Designing a minibinder against the immunity protein CdiI

A lysine on a loop of the target forms salt bridges with neighbouring aspartates of the starting binder, a 74-residue miniprotein. That target is CdiI, a ribonuclease toxin immunity protein from an unclassified Massilia, and the sequence may cover only one domain. Nothing here is measured: every structure and outcome is a prediction.

Target sequence: MRKLSTIFKKFIGQNAVTQTKKVFESLNCHTDDEYQAKEFLNSMYSQGRFVRAIEGIVNREDIIVNDEYCLFPEPDLNEPIAHFEGVKFVAFDSELVISEAACSTIIDQACANYLRLHPEDTGEINAILQKRLF

Starting binder: MTSKYRGKANQDGKTIQVFANYDPDSDEVLIQNRAYDDETGDPDYLNFKMTKEQAAETSPEELMEVAILLFALQ

Predicted complex (target, then binder):
């Protein structure tokens, strides 16, 4: 207890720790058919990387962080995981492949929620979304 | 960005995980603490940053003990 309290004071006193809000609240892996995509975006938001993640997705760039992935097809790669149509999300050892249109809809929802929390980023988000090819 | 640490604990039907992600652009380490109920899979995150020097001085066991306390105080 005393040693743990000292370690706790060290991190809390030197580093800001706040409960991270979410862009998608109240997810359930049993009832949401798009759970993996929404959890991926919540995870990126929690890391302060939401805007960068949206930019990567609209540019069709693979994003791999910890145990969560957003992957795009690589038909020339000799790997079965790269052979699919759409956008692949992986979370907690389960995967989801959705159409680019469905992904685009999720991105719109996430960005709307994000901008409610961070209205100062509206110009940057809109600029990124104007580059979206799908 | 690269992941350096992984710790995992199960406490009261919840899974608590710790990841350490180095960001070369900022030269900082993001400690991502994730907790979820094993049945719903709706994680909560309590994250903080540390320097590379702080990360080098902090064991995975110490990071997990901090994570457990952070979620207990929620």
């Amino acid at each position: 207890m005393r040693k743990l309290s000292t370690i706790f004071k060290k991190f809390i006193g030197q580093n800001a720790v706040t409960q991270t809000k979410k862009v998608f609240e109240s997810l359930n892996c049993h009832t949401d058919d798009e759970y993996q995509a929404k959890e991926f975006l919540n995870s990126m938001y929690s890391q302060g990387r939401f805007v960068r993640a949206i930019e990567g997705i609209v540019n069709r760039e693979d994003i791999i962080v910890n145990d969560e992935y957003c992957l795009f097809p690589e038909p020339d790669l000799n790997e079965p995981i790269a052979h699919f149509e759409g956008v692949k999300f992986v979370a907690f050892d389960s995967e989801l492949v959705i159409s680019e249109a469905a992904c685009s809809t999720i991105i719109d929802q996430a960005c709307a929620n994000y901008l409610r929390l961070h209205p100062e980023d509206t110009g940057e988000i809109n600029a990124i979304l104007q580059k979206r090819l799908f | 960005m690269t992941s350096k640490y992984r710790g995992k604990a199960n406490q009261d039907g919840k899974t608590i995980q710790v990841f350490a992600n180095y960001d070369p652009d900022s030269d900082e380490v993001l400690i991502q603490n994730r907790a979820y109920d094993d049945e719903t899979g709706d994680p909560d995150y309590l994250n903080f940053k540390m320097t590379k020097e702080q990360a080098a001085e902090t064991s995975p066991e110490e990071l997990m003990e901090v994570a457990i306390l952070l979620f207990a105080l929620q």

The binder's fourth strand runs past target Lys22, while its second helix meets a greasy patch around target Phe8 and Phe11. Substitutions are always in the binder. Each design is built on and compared with the incumbent, the best so far, and its changes carry forward only if it takes over.

1. Would you expect Asp42Leu, Tyr45Arg, Phe48Ile and Met50Leu to destabilise the complex? Yes, the predicted loss is large. All lie on the fourth strand, where Asp42 pairs with target Lys22, Tyr45 hydrogen-bonds to target Glu39, and Phe48 and Met50 touch target Phe11. Leucine cannot form a salt bridge, but the variant has no reliable placement, so the cause remains open.

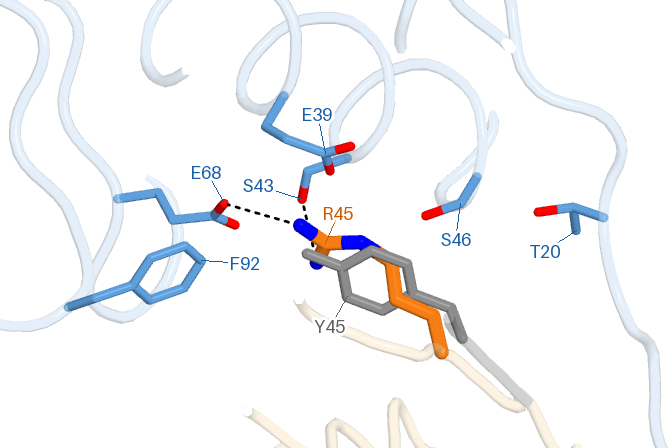
Tyr45Arg near target Glu39, Ser43 and Ser46, with the old side chain gray, the new one orange and target residues blue. Only one of the repeated predictions is pictured each time, with dashes for its possible hydrogen bonds; the text follows the consensus of the predictions, so the two can differ.

2. True or false: the Thr58Val variant and the incumbent bind about equally? True, as modelled, so the incumbent stays. Both similarly sized side chains rest on target Phe11 from a binder loop. Binder Glu57 gains a salt bridge with target Lys10, while Phe48 and Val66 lose touch with target Phe11, changes that may offset each other.

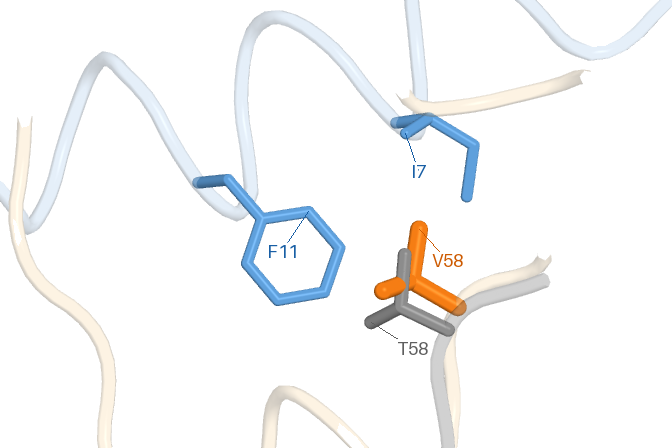
Thr58Val beside target Ile7 and Phe11.

3. With Ser3Phe, Glu39Gln, Asp42Ala and Glu62His, would the binder hold on more firmly? No, less firmly, by prediction. In the incumbent, Ser3 grazes target Asn66, the backbone of binder Glu39 bonds to target His30, and Glu62 leans on target Ile7. Alanine removes the charge facing target Lys22, a plausible cost, though the new arrangement is too uncertain to tell.

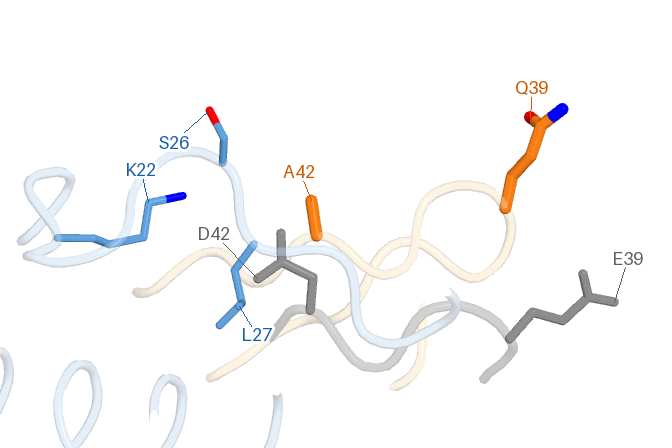
Asp42Ala and Glu39Gln, with target Lys22, Ser26 and Leu27.

4. Is Glu39Pro likely to harm binding? No, it is likely beneficial, and this design becomes the incumbent. Proline trades the loop's backbone hydrogen bond to target His30 for packing against that residue, while binder Asp42 loses its bond to the backbone of target Leu27. A stiffer loop might help, but the contacts alone do not explain the gain.

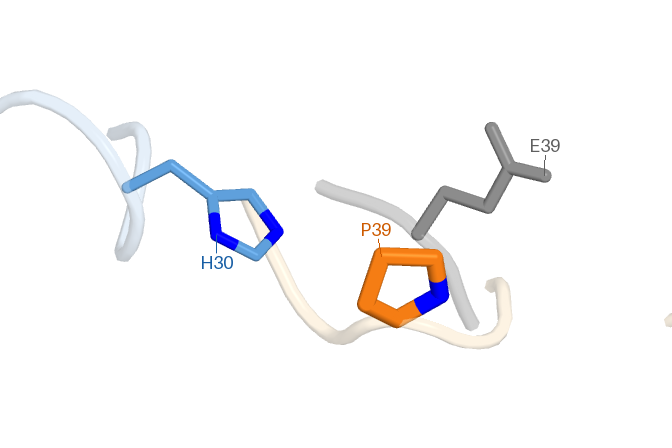
Glu39Pro next to target His30.

5. Should Asp42Phe, Phe48Glu and Glu65Asp destabilise the complex? Yes, it is likely much less stable, and no dependable pose emerges. Phenylalanine cannot reproduce the salt bridge from Asp42 to target Lys22, and glutamate puts a charge where Phe48 meets target Phe11 and Asn15. Either could be costly, whereas Glu65 only brushes target Leu4 and Ile7.

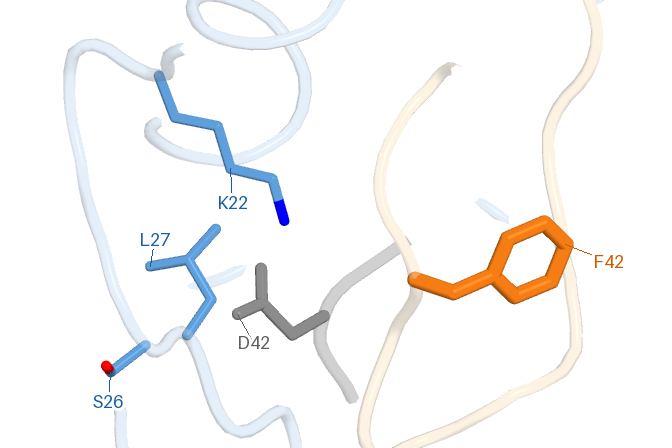
Asp42Phe near target Lys22, Ser26 and Leu27, with the variant laid onto the earlier design's pose.

6. Is it true that a design with Thr40Ser, Tyr45Ile and Glu57Val binds about as well as the incumbent? No, it is predicted to bind far worse. Thr40 and Glu57 make only glancing contacts, but Tyr45 lies against target Ser43 and Ser46 and bonds to target Glu39. Isoleucine lacks both ring and hydroxyl, making it the leading suspect, though the variant cannot be placed with confidence.

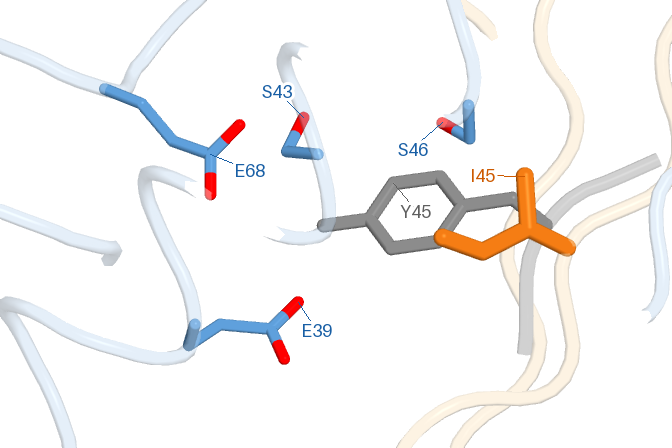
Tyr45Ile among target Glu39, Ser43, Ser46 and Glu68.

7. Would Tyr5Lys, Pro39Glu and Pro43Ala give a firmer hold? Yes, the modelled hold is firmer, and all three carry forward. The restored binder Glu39 bonds to target His30 through both backbone and side chain. Ala43 gives up proline's packing on target Glu39 and Phe92 but keeps the backbone bond to target Lys22. Position 5 makes no lasting contact either way. Binder Asp42 regains its bond to target Leu27, perhaps reflecting a better-seated loop, but no single substitution can take the credit.

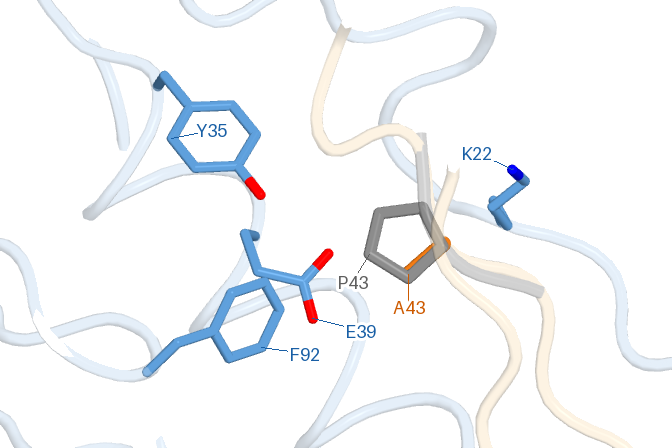
Pro43Ala with target Lys22, Tyr35, Glu39 and Phe92.

8. Are Asp42Lys, Asp44Arg, Tyr45Gln and Asn47Ala likely to be harmful to binding? Yes, very harmful, the prediction says. Both aspartates that pair with target Lys22 become positive, which should turn attraction into repulsion. The Tyr45 ring also goes, along with the Asn47 amide that bonds to target Ser46. No trustworthy pose remains to separate these effects.

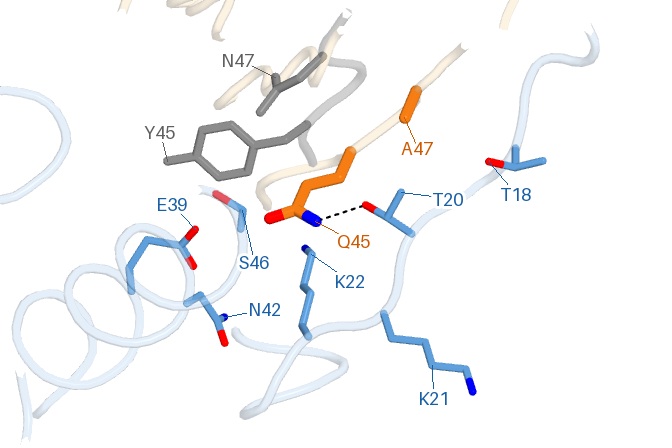
Tyr45Gln and Asn47Ala near target Thr20, Lys22, Glu39 and Ser46.

9. Do you expect Phe19Arg, Asn21Gly, Tyr36Phe and Asp42Glu to destabilise the complex? Yes, the computed complex is far less stable. Arg19 trades packing on target Asn66 for salt bridges with target Asp67 and Glu68, Gly21 remains marginal, and Phe36 loses tyrosine's contact with target Phe92. Glu42 still pairs with target Lys22, but leaves target Leu27 and approaches the like-charged target Glu25. The added salt bridges apparently cannot offset the other changes.

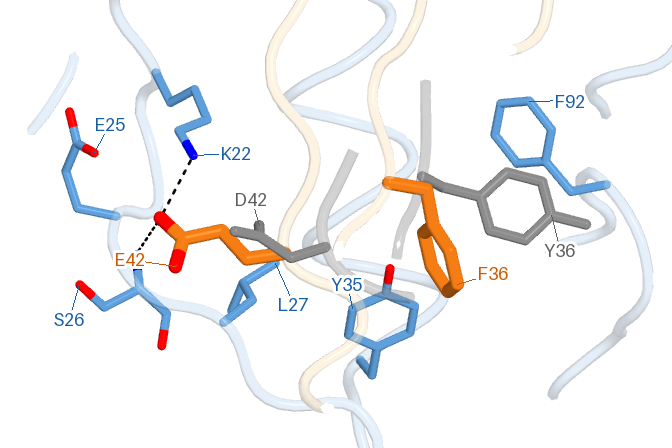
Asp42Glu and Tyr36Phe, with target Lys22, Glu25, Leu27, Tyr35 and Phe92.

10. True or false: Gln32Asn with Phe48Ile leaves binding about the same? False; this design is predicted to bind better and takes over. On the third strand, the shorter amide bonds to target Ser46 instead of target Ser43 and Asn66, still resting on target Gln47. Ile48 keeps contact with target Asn15 but leaves target Phe11. Binder Asn21 gains a bond to target Gln47, and Tyr45 pairs backbones with target Thr20, suggesting that the smaller side chains together let the sheet settle in.

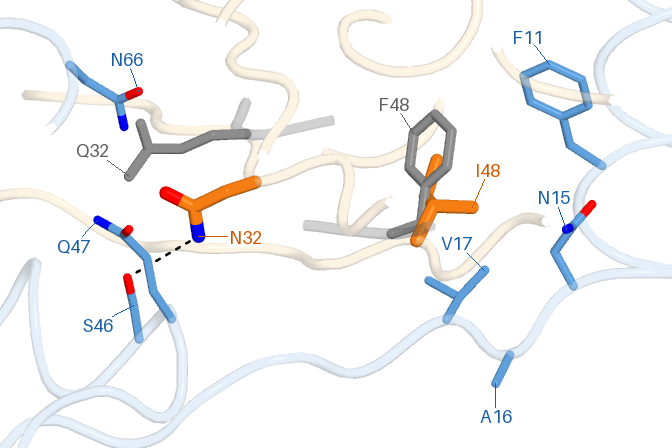
Gln32Asn and Phe48Ile, with target Phe11, Asn15, Ser46, Gln47 and Asn66.

11. Given Gly41Pro, Asp42Glu, Val66Thr and Leu69Gln, would the binder grip more firmly? No, its predicted grip is much weaker. Pro41 touches target Cys29 but loses glycine's backbone bond to target Tyr35, and binder Thr40 unpairs from target Cys29. Glu42 retains the salt bridge to target Lys22. On the helix, Thr66 loses target Phe11, and Gln69 brings a polar group against target Leu4 and Phe8. Disturbed backbone pairing and a less greasy helix may both contribute.

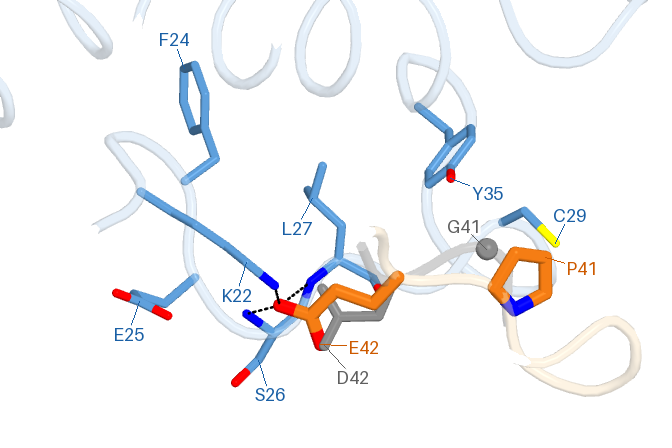
Asp42Glu and Gly41Pro near target Lys22, Ser26, Leu27, Cys29 and Tyr35.

12. Is Thr2Ser likely to hurt binding? No, it is likely neutral, and the incumbent remains. Neither side chain keeps a contact with the target from the start of the first strand, so dropping a methyl group presumably matters little.

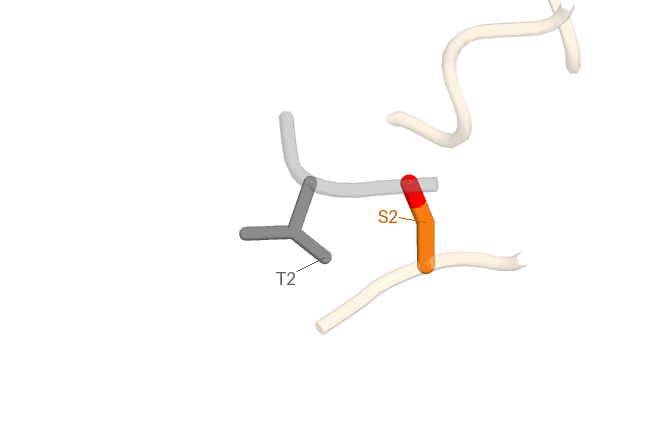
Thr2Ser, with the old binder laid onto the new pose and no target residue close enough to draw.

13. Would you expect Met1Phe, Asn21Gln and Leu69Phe to weaken the complex? No, stability likely stays about the same, so none is kept. Phe1 loses methionine's contact with target Arg49, while Gln21 bonds to that arginine instead of target Gln47. Phe69 meets target Phe8 as leucine does. The exchanges seem to balance.

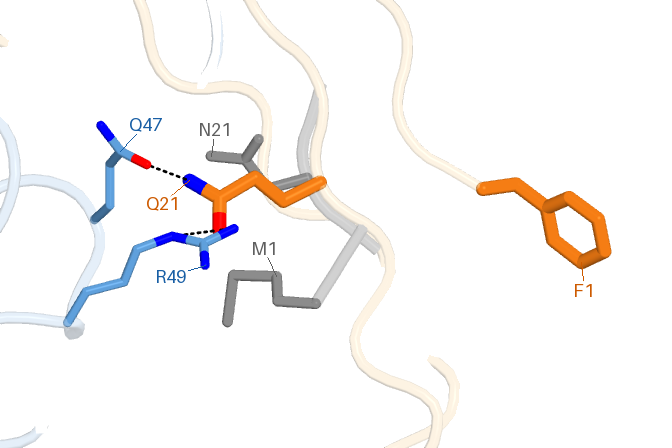
Met1Phe and Asn21Gln near target Gln47 and Arg49, with the old binder laid onto the new pose.

14. Is it true that the design with Phe19Pro and Leu30Tyr matches the incumbent? No, it is modelled to bind worse. Phe19 covers target Asn66 and Asp67, whereas proline hardly reaches the former, and Tyr30 loses leucine's packing on target Gln47. Binder Arg34 also loses its salt bridge to target Asp67. Proline, lacking a backbone amide hydrogen, may additionally unsettle the second strand.

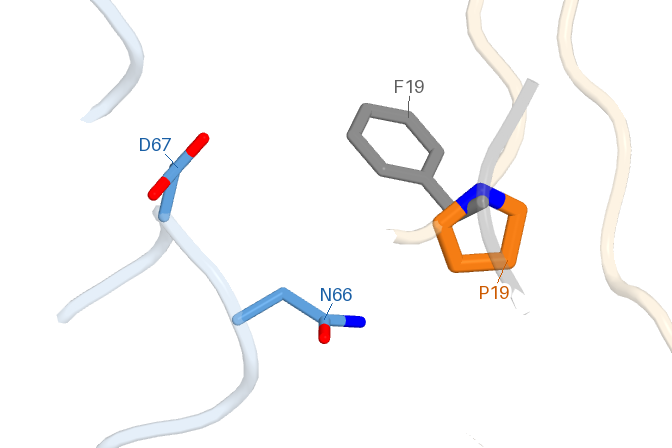
Phe19Pro beside target Asn66 and Asp67.

15. Would Thr2Ser, Gln17Ile, Ala20Ser and Thr58Val tighten the hold? Yes, the computed hold is firmer, making this the incumbent. On the second strand, Ile17 sits against target Phe92, which glutamine only skims. Ser2 grazes target Arg49, position 20 stays out of contact, and Val58 stays on target Phe11. Binder Tyr36 gains a bond to target Glu39. Since Thr2Ser and Thr58Val were each neutral alone in earlier designs, the new hydrophobic contact is an appealing but unproven explanation.

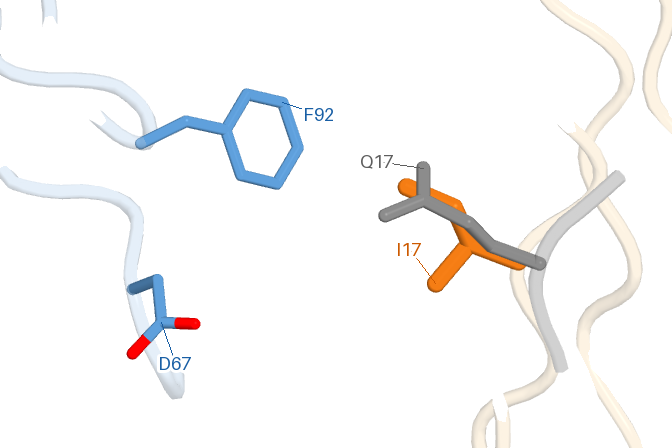
Gln17Ile near target Asp67 and Phe92.

16. Is Tyr45Leu likely to harm binding? Yes, and the predicted harm is large. Tyrosine touches target Lys22, Asn42, Ser43 and Ser46, bonds to target Glu39, and pairs backbones with target Thr20. Leucine keeps only the packing on target Lys22, and binder Lys49 and Gln54 lose their bonds to target Asn15. This lone substitution suggests that the long, hydroxyl-tipped ring anchors the strand.

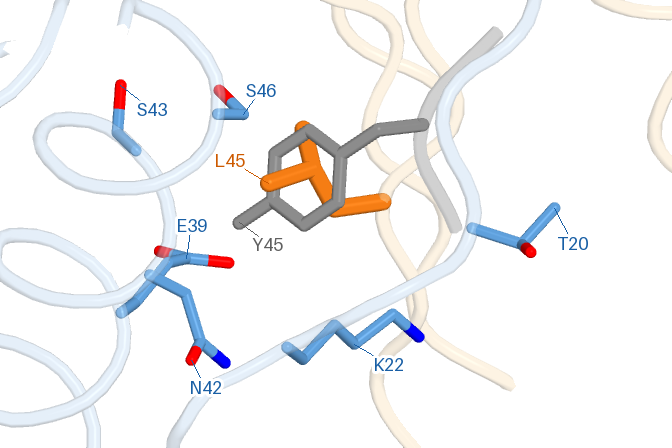
Tyr45Leu among target Thr20, Lys22, Glu39, Asn42, Ser43 and Ser46.

17. Should Lys49Arg, Leu63Phe, Leu69Met and Leu73Glu destabilise the complex? Yes, it is likely destabilised. Arg49 keeps the backbone bond to target Asn15 but loses the pairing with target Ala16. Phe63 preserves packing on target Phe11, as Met69 does on target Leu4 and Phe8. Glu73 largely gives up leucine's contact with target Phe8, probably a poor neighbour for a charge. Binder Asp44 also loses its salt bridge to target Lys22, so the cost may be shared.

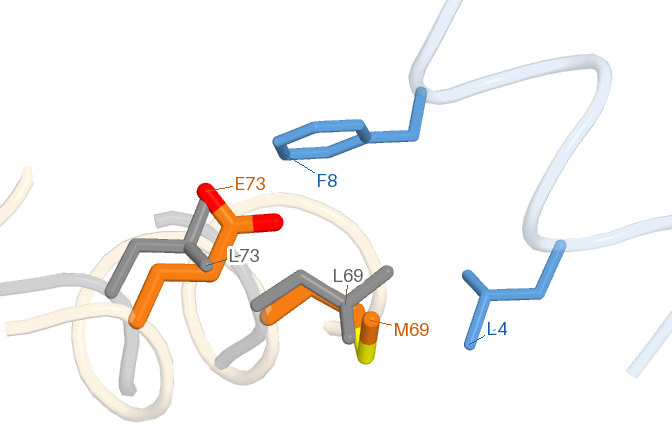
Leu69Met and Leu73Glu beside target Leu4 and Phe8.

18. True or false: with Met1Phe, Tyr45Lys and Leu69Ile, binding stays about equal? False; it is predicted to be far worse. Phe1 touches target Val65 as well as Arg49, and Ile69 stays on target Leu4 and Phe8. Lys45 forms salt bridges with target Glu39 and Glu68 and bonds to target Ser43, but loses tyrosine's broad packing and its backbone pairing with target Thr20. Complementary charge appears to be no replacement for the ring.

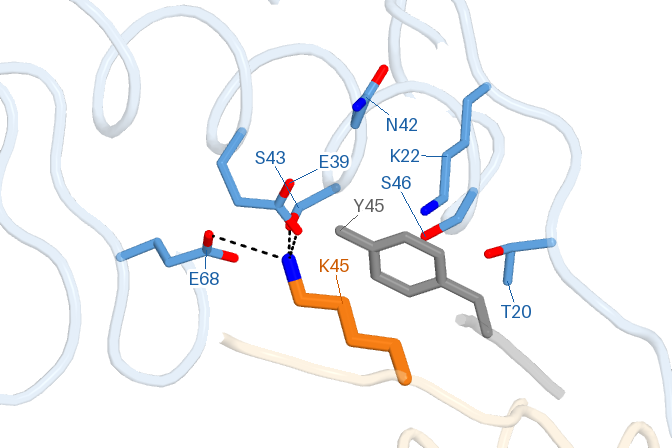
Tyr45Lys near target Thr20, Glu39, Ser43, Ser46 and Glu68.

The best design overall is design 15, confidently modelled and predicted to bind far better than the start. It carries Thr2Ser, Tyr5Lys, Gln17Ile, Ala20Ser, Gln32Asn, Pro43Ala, Phe48Ile and Thr58Val.

Final binder: MSSKKRGKANQDGKTIIVFSNYDPDSDEVLINNRAYDDETGDADYLNIKMTKEQAAEVSPEELMEVAILLFALQ

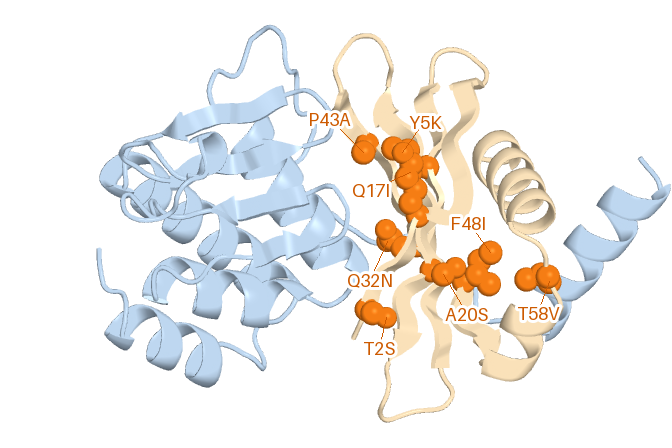
The whole final complex, with the target pale blue, the binder pale orange and side chains that differ from the start as orange spheres.

What does this target want from a binder? The predictions favor a fourth strand that pairs backbones with the target and carries tyrosine at position 45, reaching target Glu39. Every design replacing that tyrosine fares far worse. They also favor aspartates at binder positions 42 and 44, facing target Lys22. All designs replacing Asp42 lose ground, even with glutamate, although each carries other substitutions.

On the binder's second helix, they favor hydrophobic side chains at 63, 66, 69, 70 and 73, covering target Leu4, Phe8 and Phe11. On its sheet, Asn32 facing target Ser46, Ile48 against target Asn15 and Ile17 against target Phe92 all arrive in improved designs. Judging from combined substitutions, it seems best to avoid positive charge opposite target Lys22, polar residues on the helix's greasy face, and proline at binder positions 19 and 41.